# Substitutions in a minibinder against L-carnitine dehydrogenase

Target, L-carnitine dehydrogenase from Rhodobacterales (possibly a single domain): MTTAPIGGHDGPYPAPVRVDAQEVLPDWIDYNGHMNVGYYGLAFDRAIDQLFDQHIGNGEAYVRAAGQGLYVLQSHITFLSELLAGQSFDVAFHLIDHDLKRIHFWAELKVGTRICATQEVLAMNVDHGTKRSTVFPDWLQRRLAQMQADHDGLARPAGLGADLGIRRR

Starting minibinder, 87 residues: MIERKRKSEILNVKGQEIFIEAEAYIDDDGDVIVDFIITNEDGTMVVRYTKIGDPDLSLDENAQFYVSYFVDVYRKFPDAILKMFNR

In silico complex, binder last:
């Protein structure tokens, strides 16, 4: 019996998917008054939680119930512009590619229209009991297919790494 | 040949060893670049970061400074790296 999604919806999905804004917290600030480089990963993680909970349905509660979740194979964060305490930023997600077991997505952290940081992620679905990769459940395959179709018209991000992605022969 | 300086640390986070490596160099535009590679114990999961570094610091200082930053963040917030490996 396949565990049902927890949250999310069947589409159509916004292109790109934009999640709720966050604020640069005082505790994130370095000596120069700028967001500490180490906290950008945390900011992206919080945004990914919203993507999964609000749009896809494969967030933390689902992972605990289903006993399977995503292992990040590669993630690349690029810092383009500094953020200051109290600034509001949001993250927008592009689904770049997927197959039966893997997802490749791109995230842009923005203040207004200015991209301040990016994250490129390749992740693989893993069963926690066997510790082996496993195909996505059918509902997740359908939602990824729908999101891929909804994102087909988006321009390919200029910063995509040549070596990160789903390789097919 | 581009001069490159490397620093590394091993950090234990909730029983997992995390390897943090940084490499600093000057690119063709004259910017200091710092590339980081953070890997889990068996090398099967990789997180990379790229940042323009501080031109007032040496390449060694850039590499060490940012390795230390990631160590500090992951000690304070273990899930910042653990969730990046497992979601």
């Amino acid at each position: 019996m396949t565990t049902a999604p927890i949250g999310g919806h069947d589409g159509p999905y916004p292109a790109p998917v934009r999640v709720d804004a966050q604020e640069v917290l005082p505790d994130w600030i370095d000596y120069n008054g700028h967001m500490n480089v180490g906290y950008y990963g945390l900011a992206f993680d919080r945004a990914i939680d919203q993507l999964f909970d609000q749009h896809i349905g494969n967030g933390e509660a689902y992972v605990r119930a289903a006993g399977q979740g995503l292992y990040v194979l590669q993630s690349h964060i690029t810092f383009l512009s500094e953020l200051l305490a109290g600034q509001s930023f949001d993250v927008a997600f592009h689904l770049i590619d997927h197959d039966l077991k893997r997802i490749h997505f791109w995230a842009e952290l923005k203040v207004g229209t200015r991209i301040c940081a990016t994250q490129e992620v390749l992740a693989m679905n893993v069963d926690h009991g066997t510790k082996r990769s496993t195909v996505f459940p059918d509902w997740l395959q359908r939602r990824l297919a729908q999101m891929q179709a909804d994102h087909d018209g988006l321009a390919r991000p200029a910063g995509l790494g040549a070596d990160l992605g789903i390789r097919r022969r | 040949m581009i001069e490159r300086k490397r620093k590394s640390e091993i950090l234990n986070v909730k029983g997992q060893e995390i390897f943090i490596e940084a490499e600093a160099y000057i690119d063709d535009d004259g910017d200091v670049i710092v590339d980081f590679i953070i890997t889990n114990e068996d090398g099967t999961m990789v997180v990379r970061y790229t940042k323009i570094g501080d031109p007032d610091l040496s390449l060694d200082e850039n590499a060490q400074f940012y390795v230390s930053y990631f160590v500090d963040v992951y000690r304070k917030f273990p899930d910042a790296i653990l969730k990046m490996f497992n979601r």

The site combines a target strand, running from Leu70 to Phe79, with a neighbouring, largely helical surface that includes Val37, Tyr39, Asp45 and Asp49. The binder's fourth strand pairs with the target strand, its first helix lies near target Asp30 and Val37, and its basic C-terminal residues reach the target's Asp45 and Asp49. All structures and binding changes here come from computational prediction rather than measurement.

## Tyr66Leu

Substituting leucine for Tyr66, in the binder's first helix, ranks worse than the start. The tyrosine has no consistent target contact in this design, and the leucine cannot be placed reliably, so the contacts leave the decline unexplained.

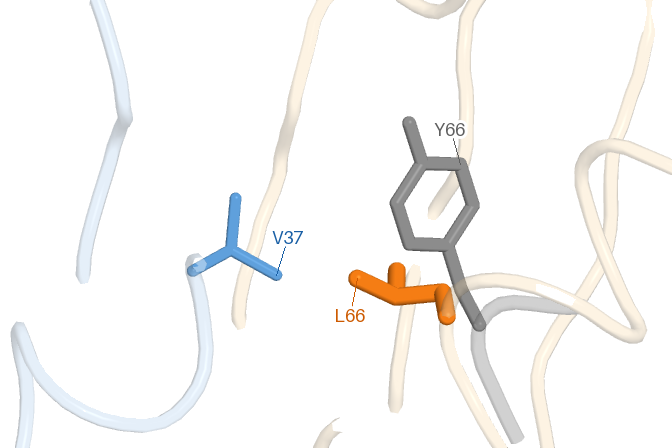
Tyr66Leu near target Val37, with the old side chain gray, the new one orange and target residues blue. Here and below, any dashes link polar atoms that lie close in one sampled model; a bond that most other predictions lack is treated as absent in the text.

## Tyr49Leu

Tyr49Leu, in the pairing strand, scores about level with the start and is not kept. Either side chain rests against target Ile77 and Phe79, suggesting that an aromatic ring is unnecessary here.

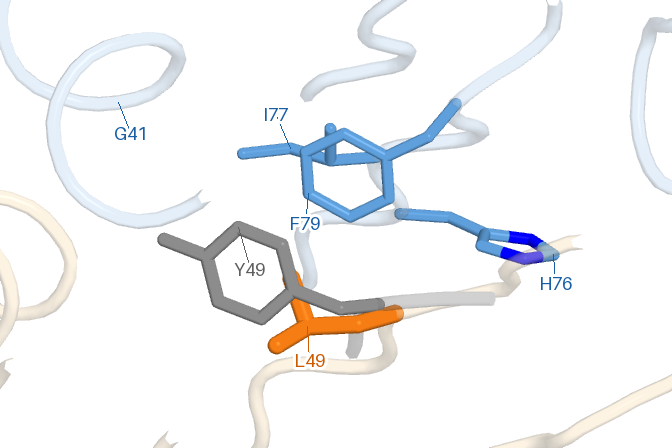
Tyr49Leu with target Gly41, His76, Ile77 and Phe79.

## Val47His

Val47His, in the same strand, is predicted to strengthen binding and gives the best design so far. Valine merely lies against target Ser75, whereas histidine hydrogen-bonds to it and also reaches target Val72. A longer, polar side chain probably suits this pairing of a hydroxyl and a nonpolar neighbour.

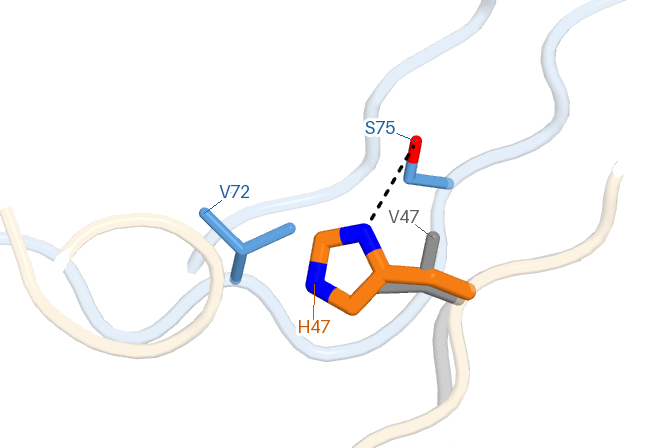
Val47His with target Val72 and Ser75.

## Thr50Ser

Thr50Ser leaves the ranking essentially unchanged, and threonine stays. Serine preserves the hydrogen bond to target His76 and the backbone pairing with Ile77 and Phe79. Packing against His76 disappears with the methyl group, apparently at little cost.

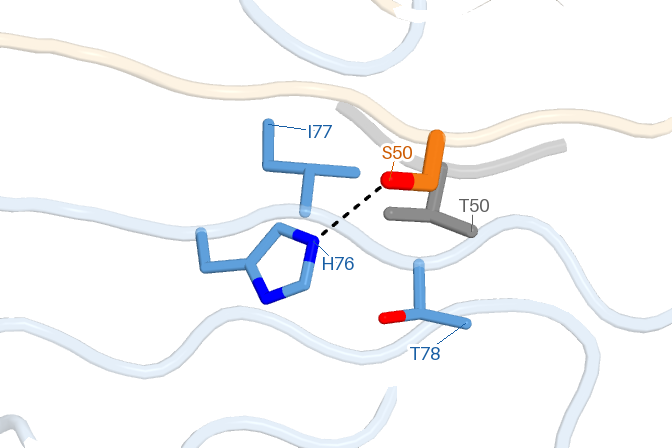
Thr50Ser with target His76, Ile77 and Thr78.

## Met45Ser

Met45Ser, in the loop entering the pairing strand, scores far above the best design so far and is carried forward with His47. Serine retains methionine's contact with target Tyr71 and adds a hydrogen bond to the backbone of target Val72. Binder Asn40 and Thr44 also gain hydrogen bonds to Tyr71, so the smaller residue may let the loop settle around that ring.

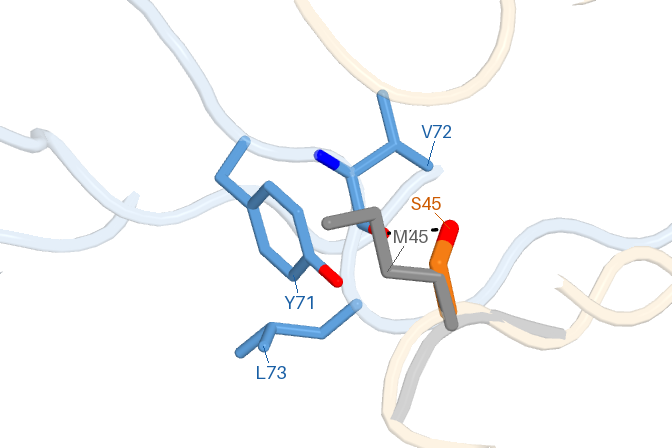
Met45Ser with target Tyr71, Val72 and Leu73.

## Tyr49Lys

With Tyr49Lys, predicted binding is about the same, and the variant is set aside. Lysine loses tyrosine's contact with target Ile77 but still meets Phe79, plausibly through its hydrocarbon stem. As with leucine, the position appears tolerant.

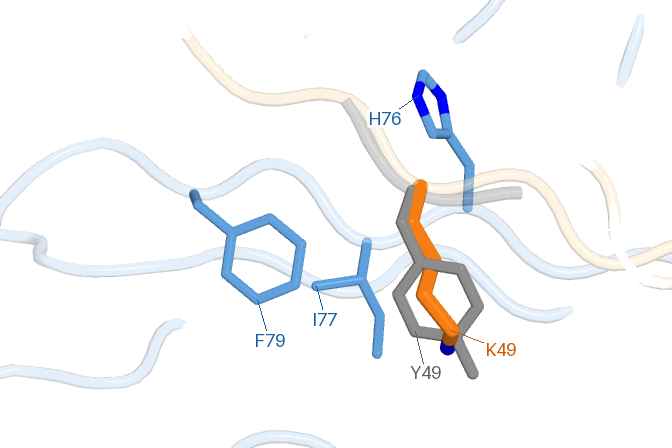
Tyr49Lys with target His76, Ile77 and Phe79.

## Arg48Tyr

Arg48Tyr ranks alongside the best design so far without replacing it. Both residues lie against target His76 and pair through the backbone with Ser75 and Ile77. The ring's extra contact with target Gln74 brings no evident benefit.

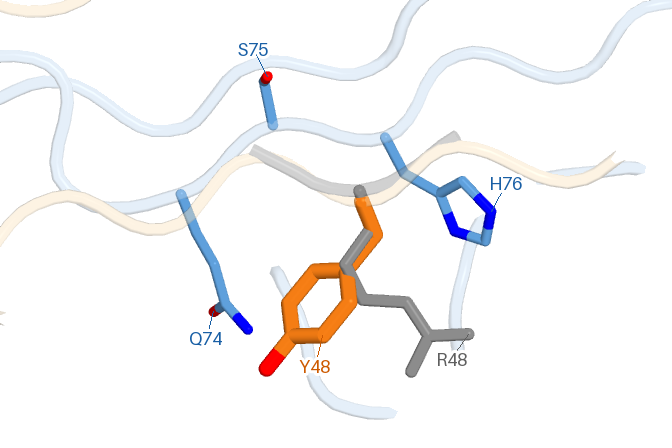
Arg48Tyr with target Gln74, Ser75 and His76.

## Arg48Asn and Asn86Asp

Together, Arg48Asn and Asn86Asp rank far worse, and neither is kept. Asn48 maintains the strand pairing but loses arginine's packing against target His76. Near the binder's C terminus, Asp86 only grazes target Tyr71, where asparagine had rested.

Binder Asn40 and Ser45 also lose their hydrogen bonds to target Tyr71 and Val72, respectively. The new negative charge may disturb this region, but the effects of the two substitutions cannot be separated.

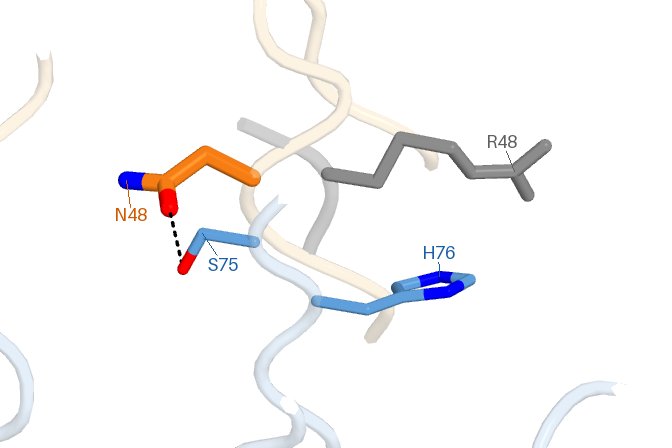
Arg48Asn with target Ser75 and His76.

## Phe77Asn and Phe85Gln

Combining Phe77Asn, in the loop between the binder's helices, with Phe85Gln, in the second helix, makes little predicted difference and is not adopted. Asn77 still touches target Leu42, and Gln85 keeps the backbone hydrogen bond to target Val72. Neither contact seems to require phenylalanine.

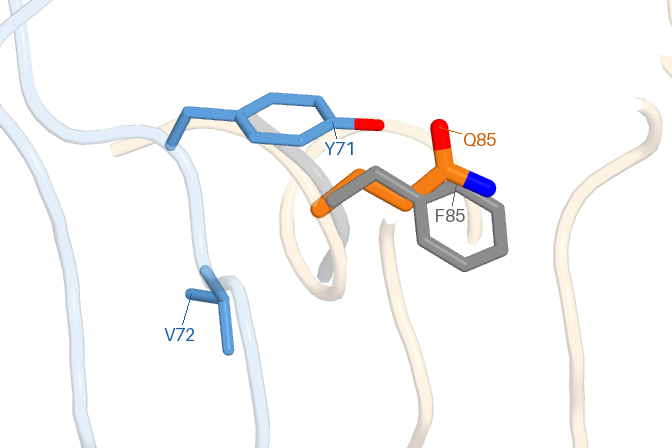
Phe85Gln with target Tyr71 and Val72.

## Tyr69Gln and Phe77His

Tyr69Gln with Phe77His is predicted to strengthen binding greatly, and both join Ser45 and His47 in the best design so far. In the first helix, Tyr69 lies across target Asp30, Tyr31, Asn36 and Val37. Glutamine stays against the last two while hydrogen-bonding to Asp30 and the Val37 backbone.

His77 keeps phenylalanine's contact with target Leu42 and adds packing and a hydrogen bond to Tyr39. Binder Lys83 also gains a salt bridge to target Asp45. Supplying partners for the target's polar groups plausibly explains the gain, which belongs to the pair.

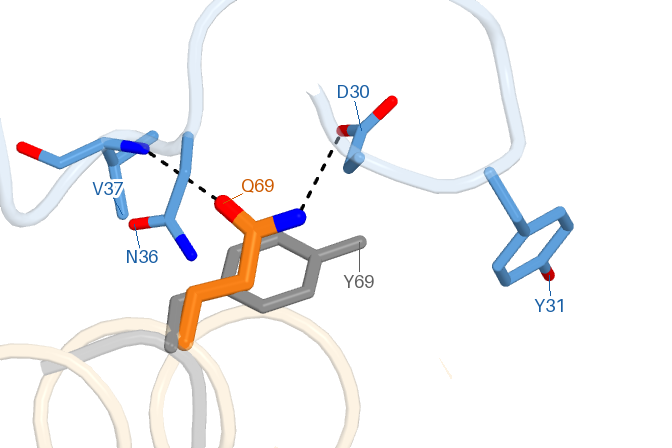
Tyr69Gln with target Asp30, Tyr31, Asn36 and Val37.

## Phe70Arg

Phe70Arg, in the first helix, scores below the best design so far. Both side chains meet target Val37 and Gly38, but these nonpolar residues probably accommodate a charge poorly. The salt bridge from binder Lys83 to target Asp45 is also lost.

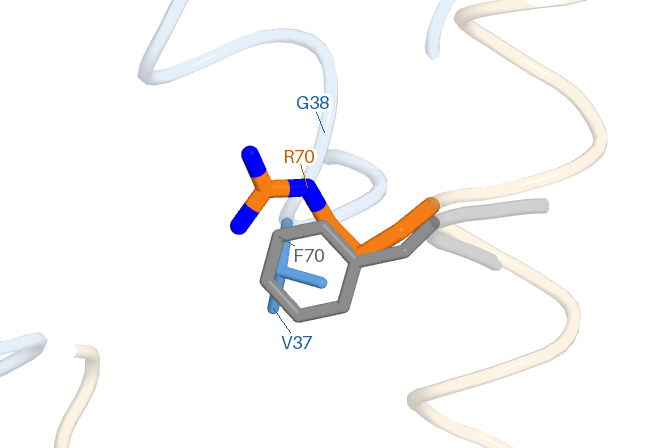
Phe70Arg with target Val37 and Gly38.

## Gln69Arg

Gln69Arg is predicted to weaken binding, so glutamine remains. Arginine forms a salt bridge with target Asp30 and touches Tyr31, but gives up glutamine's packing and hydrogen bond at target Val37. Fitting that backbone appears more valuable than matching the nearby charge.

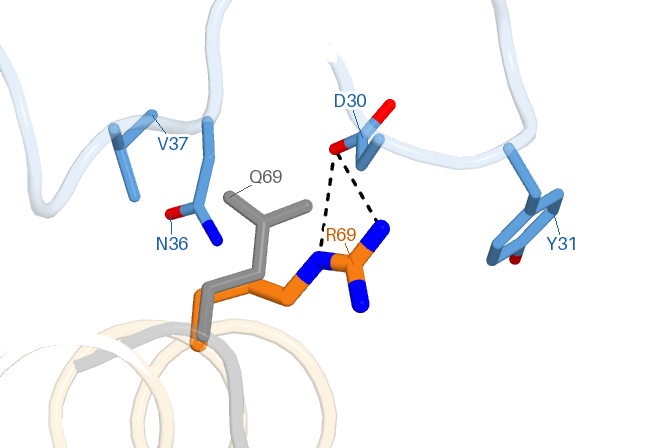
Gln69Arg with target Asp30, Tyr31, Asn36 and Val37.

## Phe65Met and Phe85Leu

Phe65Met and Phe85Leu, one in each helix, together rank about the same and are not retained. Position 65 loses steady contact with target Asp30 and Tyr31, and position 85 loses its backbone bond to target Val72. Binder Arg87 takes up backbone pairing with Val72, which may compensate.

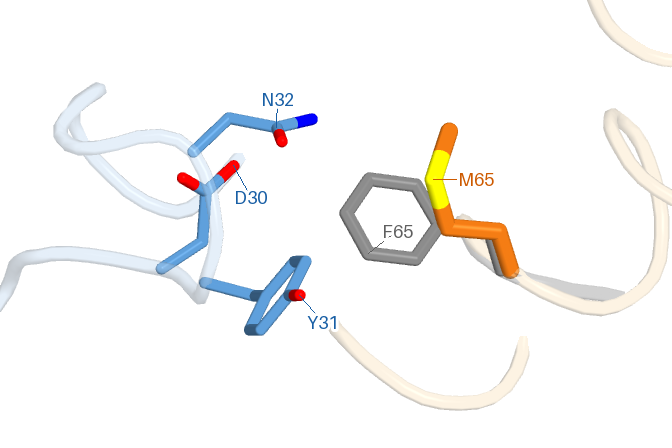
Phe65Met with target Asp30, Tyr31 and Asn32.

## Val46Ile

Val46Ile scores on a par with the best design so far, which keeps valine. This strand position pairs with target Leu73 and Ser75 through its backbone, and isoleucine, also β-branched, preserves those bonds.

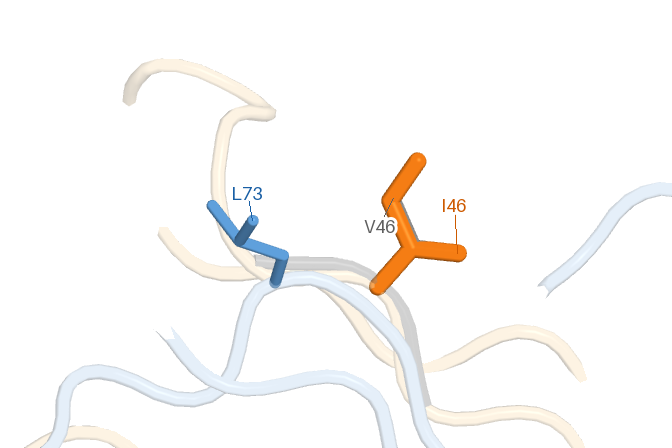
Val46Ile with target Leu73.

## Val46Ala and Tyr66Phe

The variant carrying Val46Ala and Tyr66Phe ranks worse. Ala46 keeps the strand pairing, and Phe66 adds target Phe79 to the Val37 contact that tyrosine now makes. However, the binder's second helix loses contacts with target Gly41, Leu42 and Asp45. Alanine's lower strand preference or the missing hydroxyl could contribute, but neither is isolated.

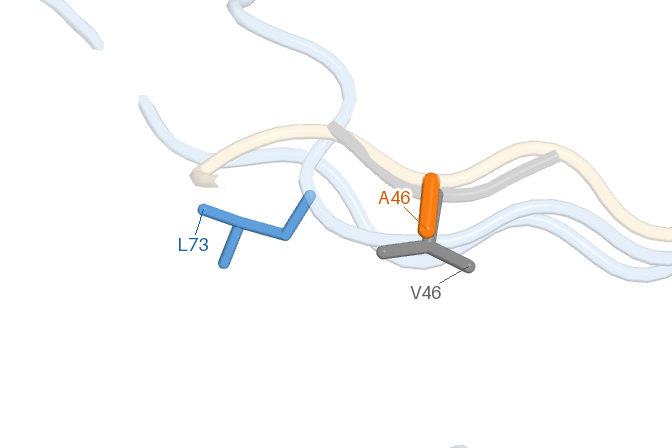
Val46Ala with target Leu73.

## Gln69Asn and His77Leu

Predicted binding weakens when Gln69Asn is combined with His77Leu. Asn69 still meets target Asn36 but lacks the hydrogen bonds to Asp30 and Val37, probably because it is too short. Leu77 has no side-chain group for hydrogen bonding and only brushes target Tyr39 and Leu42. Either loss could account for the decline.

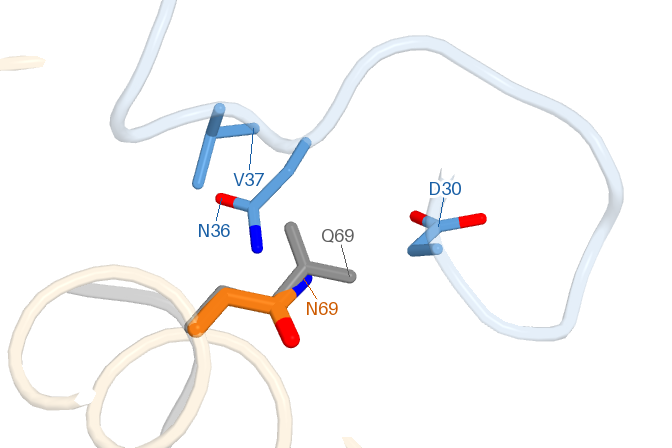
Gln69Asn with target Asp30, Asn36 and Val37.

## Asp42Phe

Asp42Phe, in the loop before the pairing strand, scores about the same and is not kept. Aspartate is only marginally in contact with target Tyr71, and phenylalanine finds no lasting partner, consistent with a peripheral position.

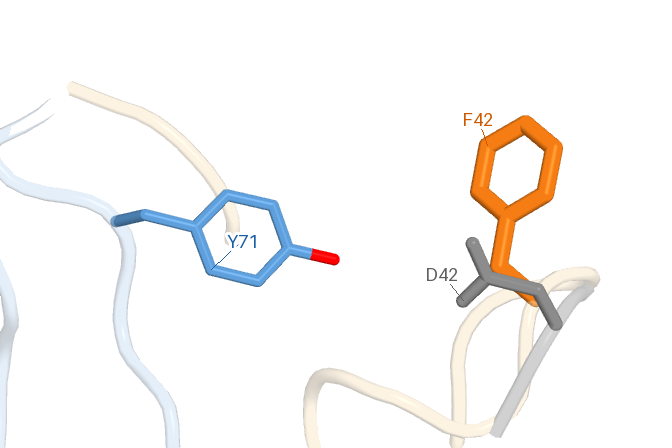
Asp42Phe with target Tyr71.

## Met45Ser, Val47His, Tyr69Gln and Phe77His

The best design overall carries these four substitutions. It ranks far better than the start, and its interface is predicted with confidence.

Final sequence: MIERKRKSEILNVKGQEIFIEAEAYIDDDGDVIVDFIITNEDGTSVHRYTKIGDPDLSLDENAQFYVSQFVDVYRKHPDAILKMFNR

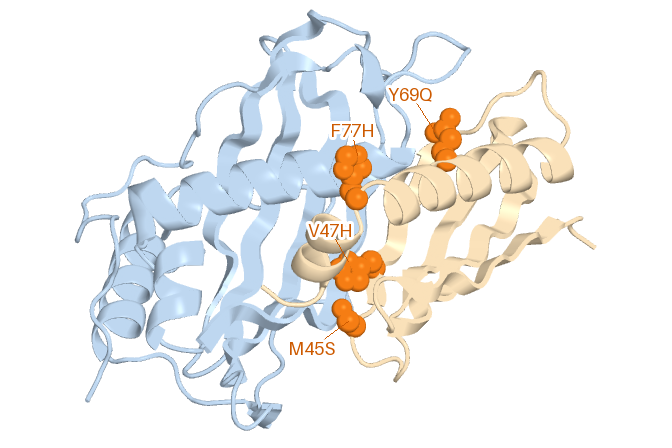
The final complex, with the target pale blue, the binder pale orange and the substituted side chains as orange spheres.

The predictions favor a binder whose residues 46 to 50 pair with the target strand. Histidine is preferred to valine at 47, where it reaches target Val72, although its hydrogen bond to Ser75 gives way to packing in the final design. Small, polar Ser45 is strongly favored over methionine, with binder Asn40 and Thr44 engaging target Tyr71. Other strand positions allow some freedom: valine or isoleucine at 46, arginine or tyrosine at 48, tyrosine, leucine or lysine at 49, and threonine or serine at 50.

Against the helical surface, the predictions favor hydrogen-bonding side chains with enough reach, namely binder Gln69 together with His77, and nonpolar Phe70 beside target Val37. Binder Lys83 and Arg87 supply positive charge opposite target Asp45 and Asp49, as Lys51 does opposite target Glu82, though no variant changes these residues.

The substitutions to avoid, on these predictions, are arginine at binder position 69 or 70 and leucine at 66. Three pairs are also disfavored as combinations: Val46Ala with Tyr66Phe, Gln69Asn with His77Leu and, most strongly, Arg48Asn with Asn86Asp.